# Sequence changes in a nanobody against a DUF7513 domain-containing protein

Target, a DUF7513 domain-containing protein: MSRFDKFFAGFSFRESTPDYEPGDVIEVMVTGTEGGDAVARIGDSMLRIEDAPADAVNTRVLVVVETWDEAGHRGTGTYRETVGKSAF

Starting nanobody, numbered sequentially along the chain: EVQLVESGGGLVQPGGSLRLSCAASGRNLSLKSVAWYRQAPGKGRELVAGITSGGSTNYADSVKGRFTISRDNAKNTLYLQMNSLRPEDTAVYYCAASDYNIPANLLPYPRLWNYWGQGTLVTVSS

Predicted complex (target, then binder):
């Protein structure tokens, strides 16, 4: 089973500058809010998450990517589900 | 705008079979992932079976070997063949779809799906 090939590629320098596509479903940690929207830092990039619950900060969420600008190090997505909380 | 319409539900004796259909309609349909969910009275919706855009499937353990999900992309129709039905299969069955791919391990998360049908009732009773 070669699932480590994907995870090893995920440990490369490419993860410091993510290159998502619209329609990707990703799991991210919400790190804060900006302008009323949740935000997540993913490497050197920021994801603005619409429709997240008010208590989303420090939770892991599933997000559908709506836009992604790799050169601008930013994107947007829509919240779909909470899958975990930080214990601390 | 996507509309999903289920059909084929009904009353059946234990051990019987039913075939559910879900017809999708709308402009420029591009459904990537599709699934059947069910909801018994007093319970949440749970995955029965789903298909990713790549054709991988995920079946609930309780239906493996008895139920078969399939899709006809030319007709935009999703099917669920239900064999060896049991009373615990009694539920409203819902068709779900998304225009983005939902990976197989995430198919059980109902909030990931953006299109839902109205449901069709399946009752398995003596």
């Amino acid at each position: 089973m070669s699932r480590f090939d994907k995870f090893f590629a995920g440990f490369s320098f490419r993860e410091s500058t993510p290159d998502y596509e619209p329609g990707d479903v990703i799991e991210v940690m919400v790190t804060g809010t900006e302008g009323g929207d949740a935000v997540a830092r993913i490497g050197d990039s920021m994801l603005r998450i619409e429709d997240a619950p008010a208590d989303a900060v420090n939770t892991r969420v599933l997000v559908v990517v709506e836009t992604w600008d790799e050169a601008g190090h930013r994107g947007t997505g829509t919240y779909r589900e909470t899958v975990g909380k930080s214990a601390f | 705008e996507v509309q999903l319409v289920e059909s084929g539900g009904g009353l059946v004796q234990p051990g019987g079979s039913l075939r559910l259909s879900c017809a999708a309609s709308g402009r420029n349909l591009s459904l990537k992932s599709v699934a059947w969910y069910r909801q018994a009275p007093g319970k949440g919706r749970e995955l029965v079976a789903g298909i990713t855009s790549g054709g991988s499937t995920n079946y609930a353990d309780s239906v493996k070997g008895r139920f078969t999900i399939s899709r006809d992309n030319a007709k935009n129709t999703l099917y669920l063949q239900m064999n060896s039905l049991r009373p615990e299969d009694t539920a409203v069955y819902y068709c779900a779809a998304s225009d983005y791919n939902i990976p197989a391990n995430l198919l059980p998360y109902p909030r990931l799906w953006n299109y839902w049908g109205q449901g069709t009732l399946v009752t398995v009773s003596s």

All structures and binding effects described here were predicted by computation, not measured in experiments.

Trial 1. L112->V shortened a side chain in CDR3 of the starting nanobody, whose placement on the target was too uncertain to assign contacts. Predicted affinity fell. The variant's placement was also uncertain, and the start remained the working design.

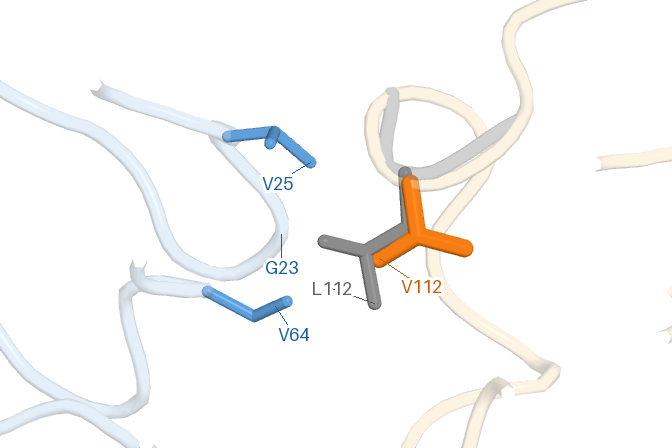
L112->V overlaid near target G23, V25 and V64, with the old side chain gray, the new one orange and target residues blue. Here and below, any dashes link polar atoms that lie close in one sampled model; the discussion ignores those that don't recur across predictions.

Trial 2. Y100->R exchanged a CDR3 aromatic ring, its partners unknown, for a positive charge. The change was computed to be unfavorable. No reliable binding geometry emerged to explain why.

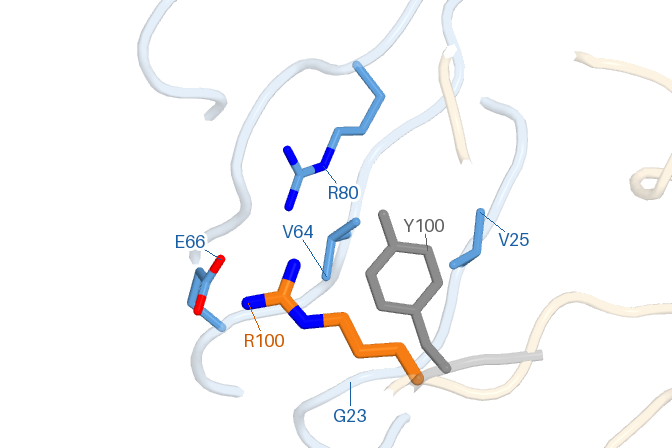
Y100->R near target G23, V25, V64, E66 and R80.

Trial 3. L106->N + L112->Y replaced two CDR3 leucines, neither with assignable contacts. The variant was inferior by the score. Its position stayed unresolved, so lost hydrophobic packing was only a possible cause.

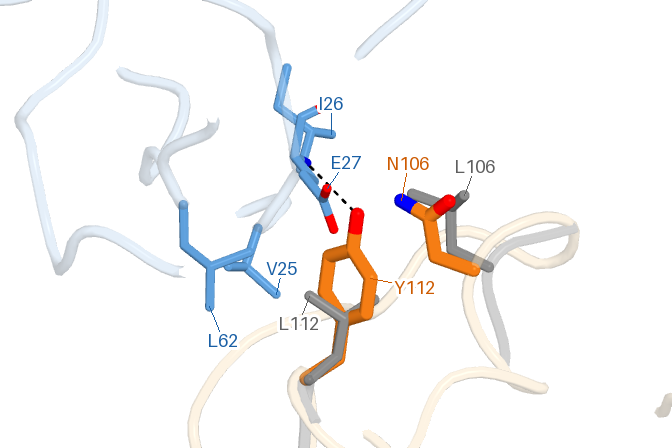
L106->N + L112->Y overlaid near target V25, I26, E27 and L62.

Trial 4. L106->I + N114->E moved a side-chain branch and added a negative charge in the still unplaced CDR3. The pair was expected to hurt. Without a dependable complex, the loss had no structural explanation.

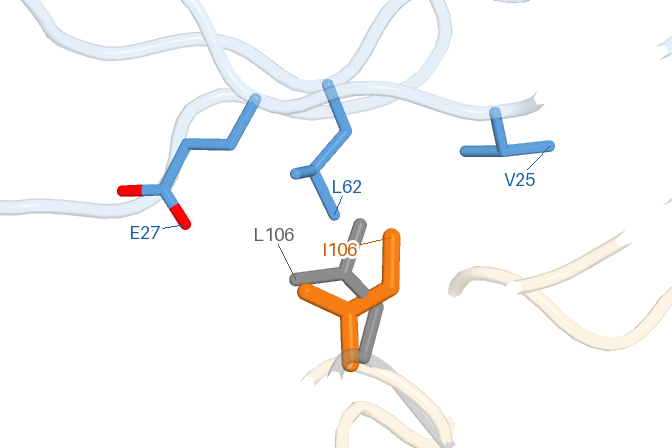
L106->I overlaid near target V25, E27 and L62.

Trial 5. N101->Y + R111->Q added a ring and removed a charge at CDR3 positions with undetermined partners. This variant was predicted to bind more weakly. Its contacts could not be established either.

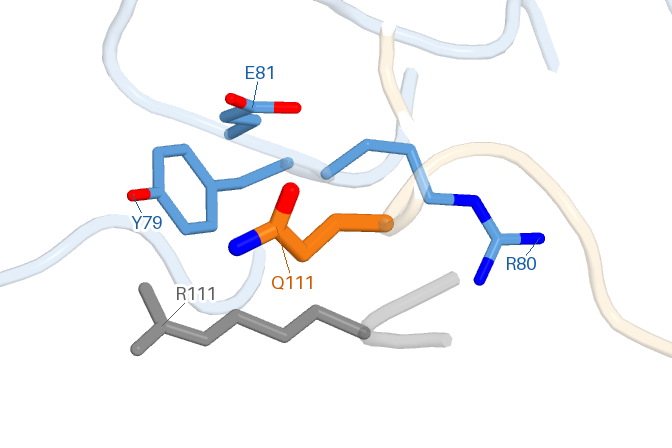
R111->Q beside target Y79, R80 and E81.

Trial 6. S53->G + R111->K removed a CDR2 side chain and swapped one basic residue for another in CDR3, again without known contacts. Predicted affinity fell. The orientation remained uncertain, and the starting sequence was kept.

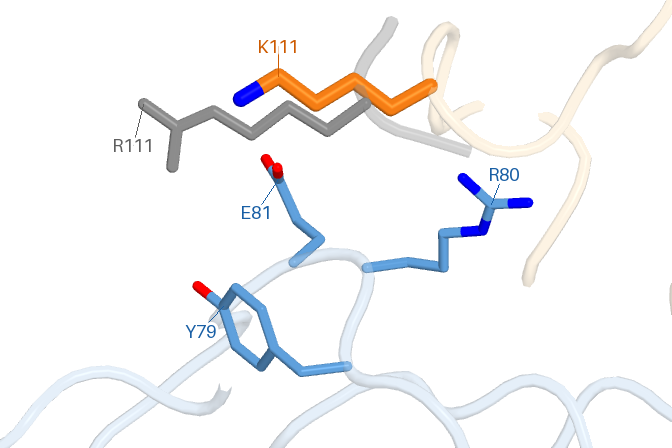
R111->K beside target Y79, R80 and E81.

Trial 7. S53->R + W113->Y put a positive charge in CDR2 and a smaller aromatic residue in CDR3, where neither old residue had defined partners. The variant was far superior by the score and became the working design. It adopted a credible pose, with binder R53 forming a salt bridge to target E21 and binder Y113 making no persistent target contact. The charge pair may have helped orient the nanobody, or the tyrosine may have altered the loop's shape, but neither change was tested alone.

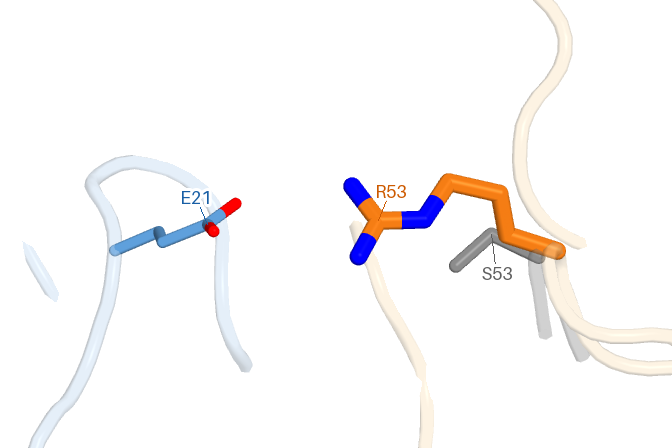
S53->R overlaid near target E21.

Trial 8. D99->S removed the charge from a CDR3 residue that had no stable contact with the target. Predicted affinity fell sharply. Serine made no lasting contact either, but binder Y100 lost its packing against target R80, as did binder R111 against target E81. Position 99 therefore probably influenced how the loop presented its other side chains.

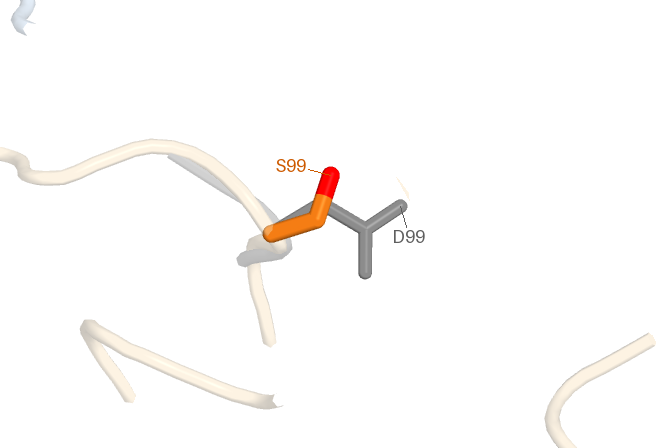
D99->S, with no target residue near enough to show.

Trial 9. R53->T + L112->E replaced the CDR2 arginine paired with target E21 and the CDR3 leucine resting against target V25, L62 and R80. The combination was computed to be strongly unfavorable. The nanobody could no longer be placed reliably. Removing the salt bridge and bringing a carboxylate to a largely nonpolar patch were both plausible causes.

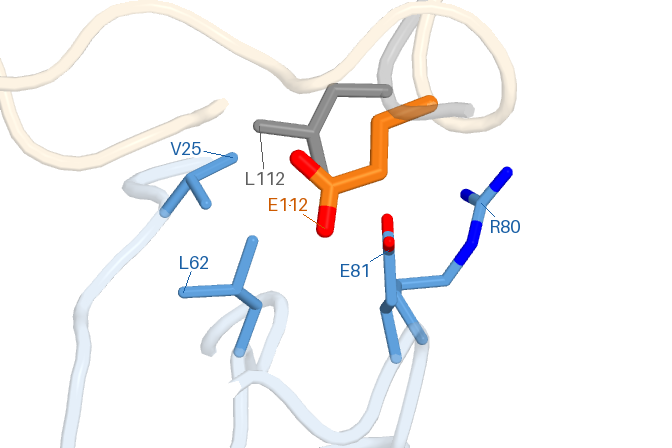
L112->E superimposed on the earlier pose, with target V25, L62, R80 and E81.

Trial 10. Y109->S + L112->Y altered two CDR3 residues, the tyrosine lying against target L62 and V83 and the leucine against target V25, L62 and R80. The variant was predicted to bind far more weakly. No well-defined complex remained. Serine may have left hydrophobic surface uncovered, while the new tyrosine may have been too bulky for the leucine's site.

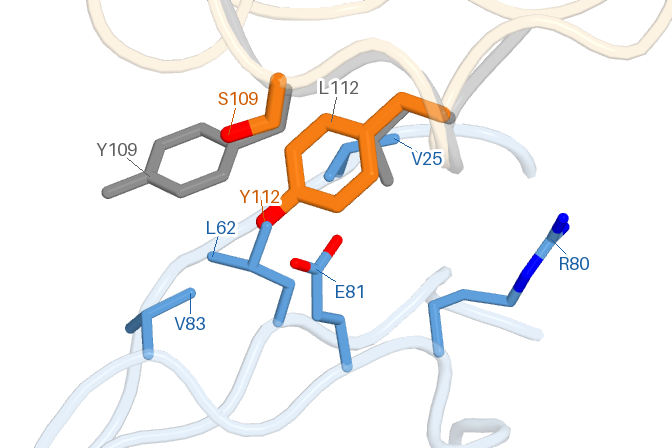
Y109->S + L112->Y superimposed on the earlier pose, with target V25, L62, R80, E81 and V83.

Trial 11. L106->F enlarged a CDR3 side chain that sat against target V25 and L62. This change was expected to hurt greatly. The pose became uncertain. Because phenylalanine is also hydrophobic, the likely problem was the size or shape of its rigid ring.

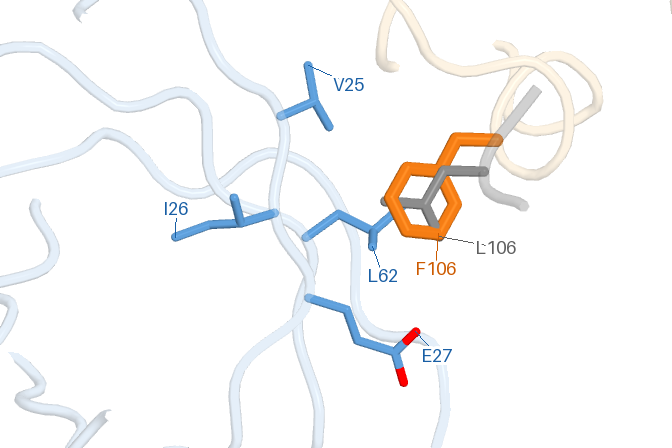
L106->F near target V25, I26, E27 and L62.

Trial 12. D99->I + P108->R replaced two CDR3 residues, neither in sustained contact with the target. Predicted affinity rose, and both changes entered the working design. Neither new residue engaged the target steadily, so direct contacts did not explain the gain. Simply removing the charge at 99 seemed insufficient, given the result with serine. Isoleucine may have supported an extended backbone, or replacing the proline may have relaxed the loop.

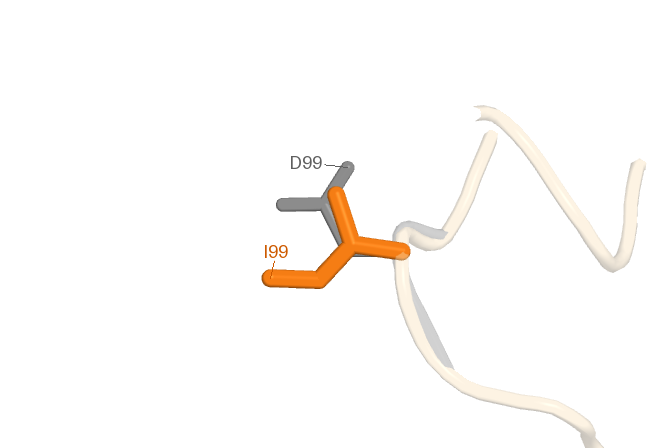
D99->I, with no target residue within drawing distance.

Trial 13. I102->R + R111->K changed a CDR3 isoleucine that only grazed target V25 and an arginine that leaned on target E81. The variant was far inferior by the score. It had no trustworthy pose. A charge near the target's valine may have been costly, although a contribution from the lysine could not be excluded.

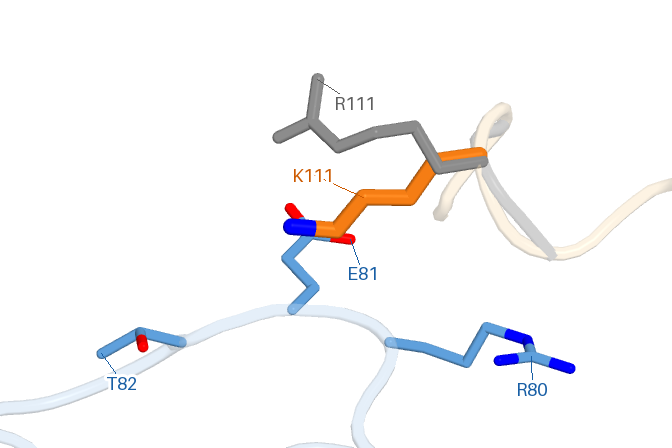
R111->K superimposed on the earlier pose, with target R80, E81 and T82.

Trial 14. Y100->F + P103->S altered two CDR3 residues touching target V25. The tyrosine also packed against target V64 and R80 and hydrogen-bonded to the latter. Predicted affinity dropped steeply. Phenylalanine still met target V25 and V64 but lost both interactions with R80, and serine held no steady contact. Binder R111 gained a backbone hydrogen bond to target R80, which apparently did not make up for the missing hydroxyl, the missing proline ring, or both.

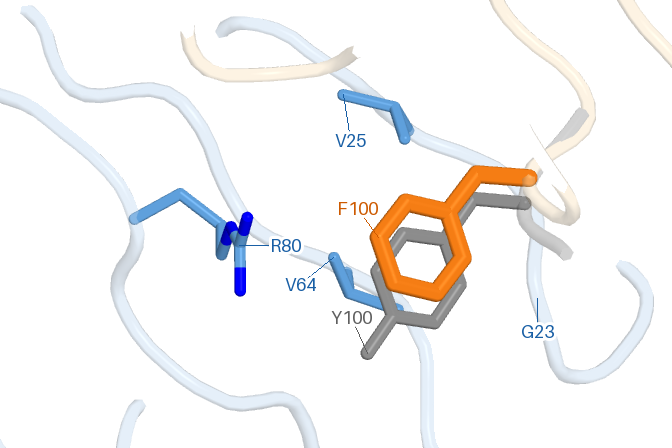
Y100->F among target G23, V25, V64 and R80.

Trial 15. R111->F put an aromatic ring in place of the CDR3 arginine lying against target E81. The change was computed to be highly unfavorable. Phenylalanine kept that contact and also reached target L62, but binder L112 lost its packing with target R80. The ring may have gained its new contact by disturbing its neighbor.

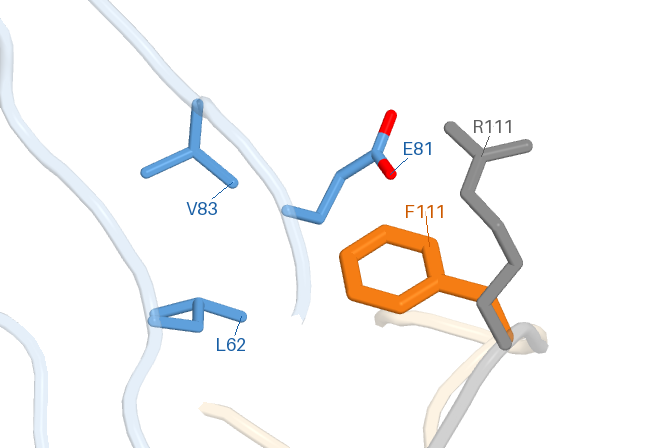
R111->F beside target L62, E81 and V83.

Trial 16. P103->I replaced the CDR3 proline that rested on target V25. Binding was predicted to be much weaker. Although hydrophobic, isoleucine did not maintain contact with the target. Proline probably supplied both a compact packing surface and a backbone bend that held it in place.

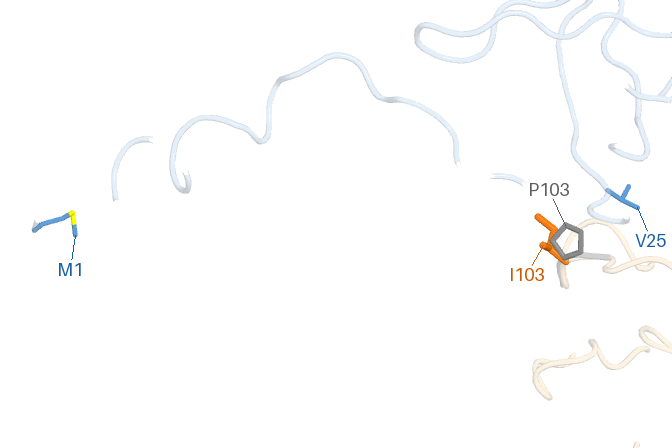
P103->I near target M1 and V25.

Trial 17. R111->V substituted a short, branched side chain for the CDR3 arginine contacting target E81. The variant was predicted to bind more tightly and became the working design. Valine packed against both target R80 and E81. Arginine had formed no salt bridge there, so its charge may have contributed little. A compact nonpolar group apparently fitted the aliphatic parts of these target residues better than either the long arginine or the bulky phenylalanine.

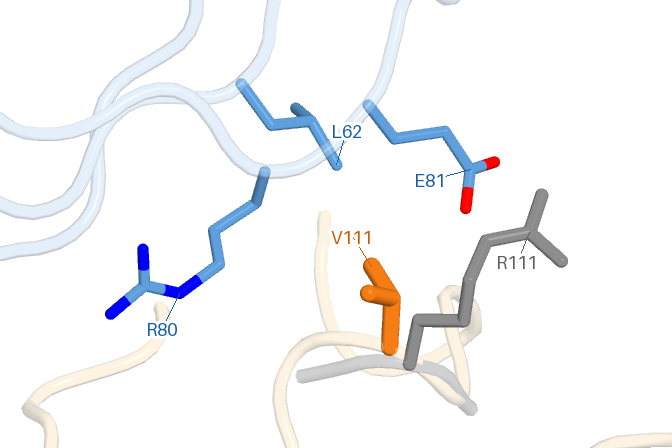
R111->V beside target L62, R80 and E81.

Trial 18. N101->F + L106->Y introduced two rings into CDR3. The asparagine had made backbone-to-backbone hydrogen bonds with target G23 and V25 and a further hydrogen bond to target D24, while the leucine had covered target V25, I26, E27 and L62. The pair was expected to hurt considerably and was not kept. Binder F101 preserved the backbone bonds and packed against target G23 and D24, but lost the hydrogen bond to D24. Binder Y106 gained a hydrogen bond to target E27 but left V25 and I26. Elsewhere, binder Y109 picked up target E81, binder V111 lost it, and binder L112 lost target L62. These shifts suggested that one or both rings had unseated part of the loop.

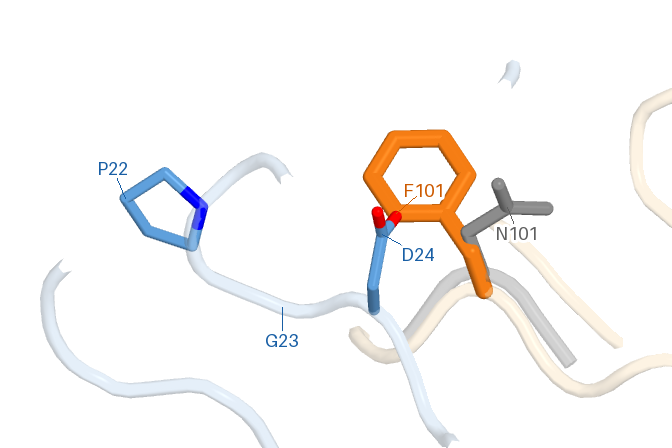
N101->F near target P22, G23 and D24.

The best design overall came from trial 17 and carried S53->R + D99->I + P108->R + R111->V + W113->Y. It was far superior to the start by the score, and its interface was predicted with confidence.

Final sequence: EVQLVESGGGLVQPGGSLRLSCAASGRNLSLKSVAWYRQAPGKGRELVAGITRGGSTNYADSVKGRFTISRDNAKNTLYLQMNSLRPEDTAVYYCAASIYNIPANLLRYPVLYNYWGQGTLVTVSS

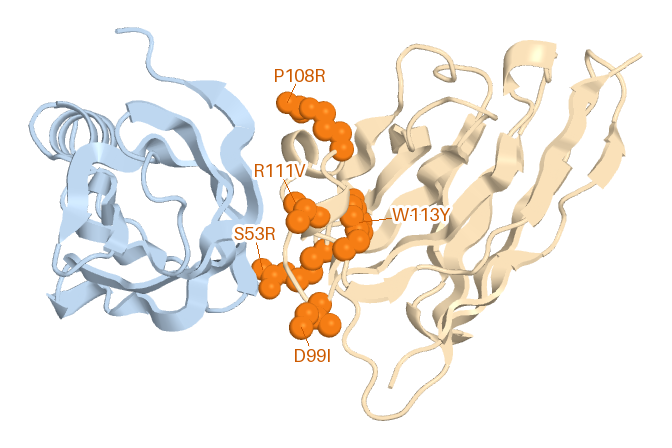
The final complex, with the target pale blue, the nanobody pale orange and side chains that differ from the start as orange spheres.

The predictions favored a binder that laid CDR3 across the target's strands, covering a hydrophobic patch around target V25 and L62. Leucines at binder 106 and 112 touched both residues, flanked by binder P103 on target V25 and binder Y109 on target L62 and V83. At binder 111, compact valine was preferred against target R80 and E81.

Polar contacts completed the modelled interface. Tyrosine at binder 100 combined packing on target G23, V25 and V64 with a hydrogen bond to target R80. Asparagine at binder 101 paired its backbone with target G23 and V25 and hydrogen-bonded to target D24. The binder combinations R53 with Y113, and I99 with R108, were favored as pairs and may have acted indirectly, since even the salt bridge to target E21 was not among the final contacts.

The predictions argued against phenylalanine at binder 106 or 111, isoleucine at 103 and serine at 99. Less directly, combined changes warned against a charged or aromatic residue at 112 and against losing the ring at 109. Overall, they favored side chains that fitted the patch while preserving the loop's other contacts over larger ones that added a contact at a neighbor's expense.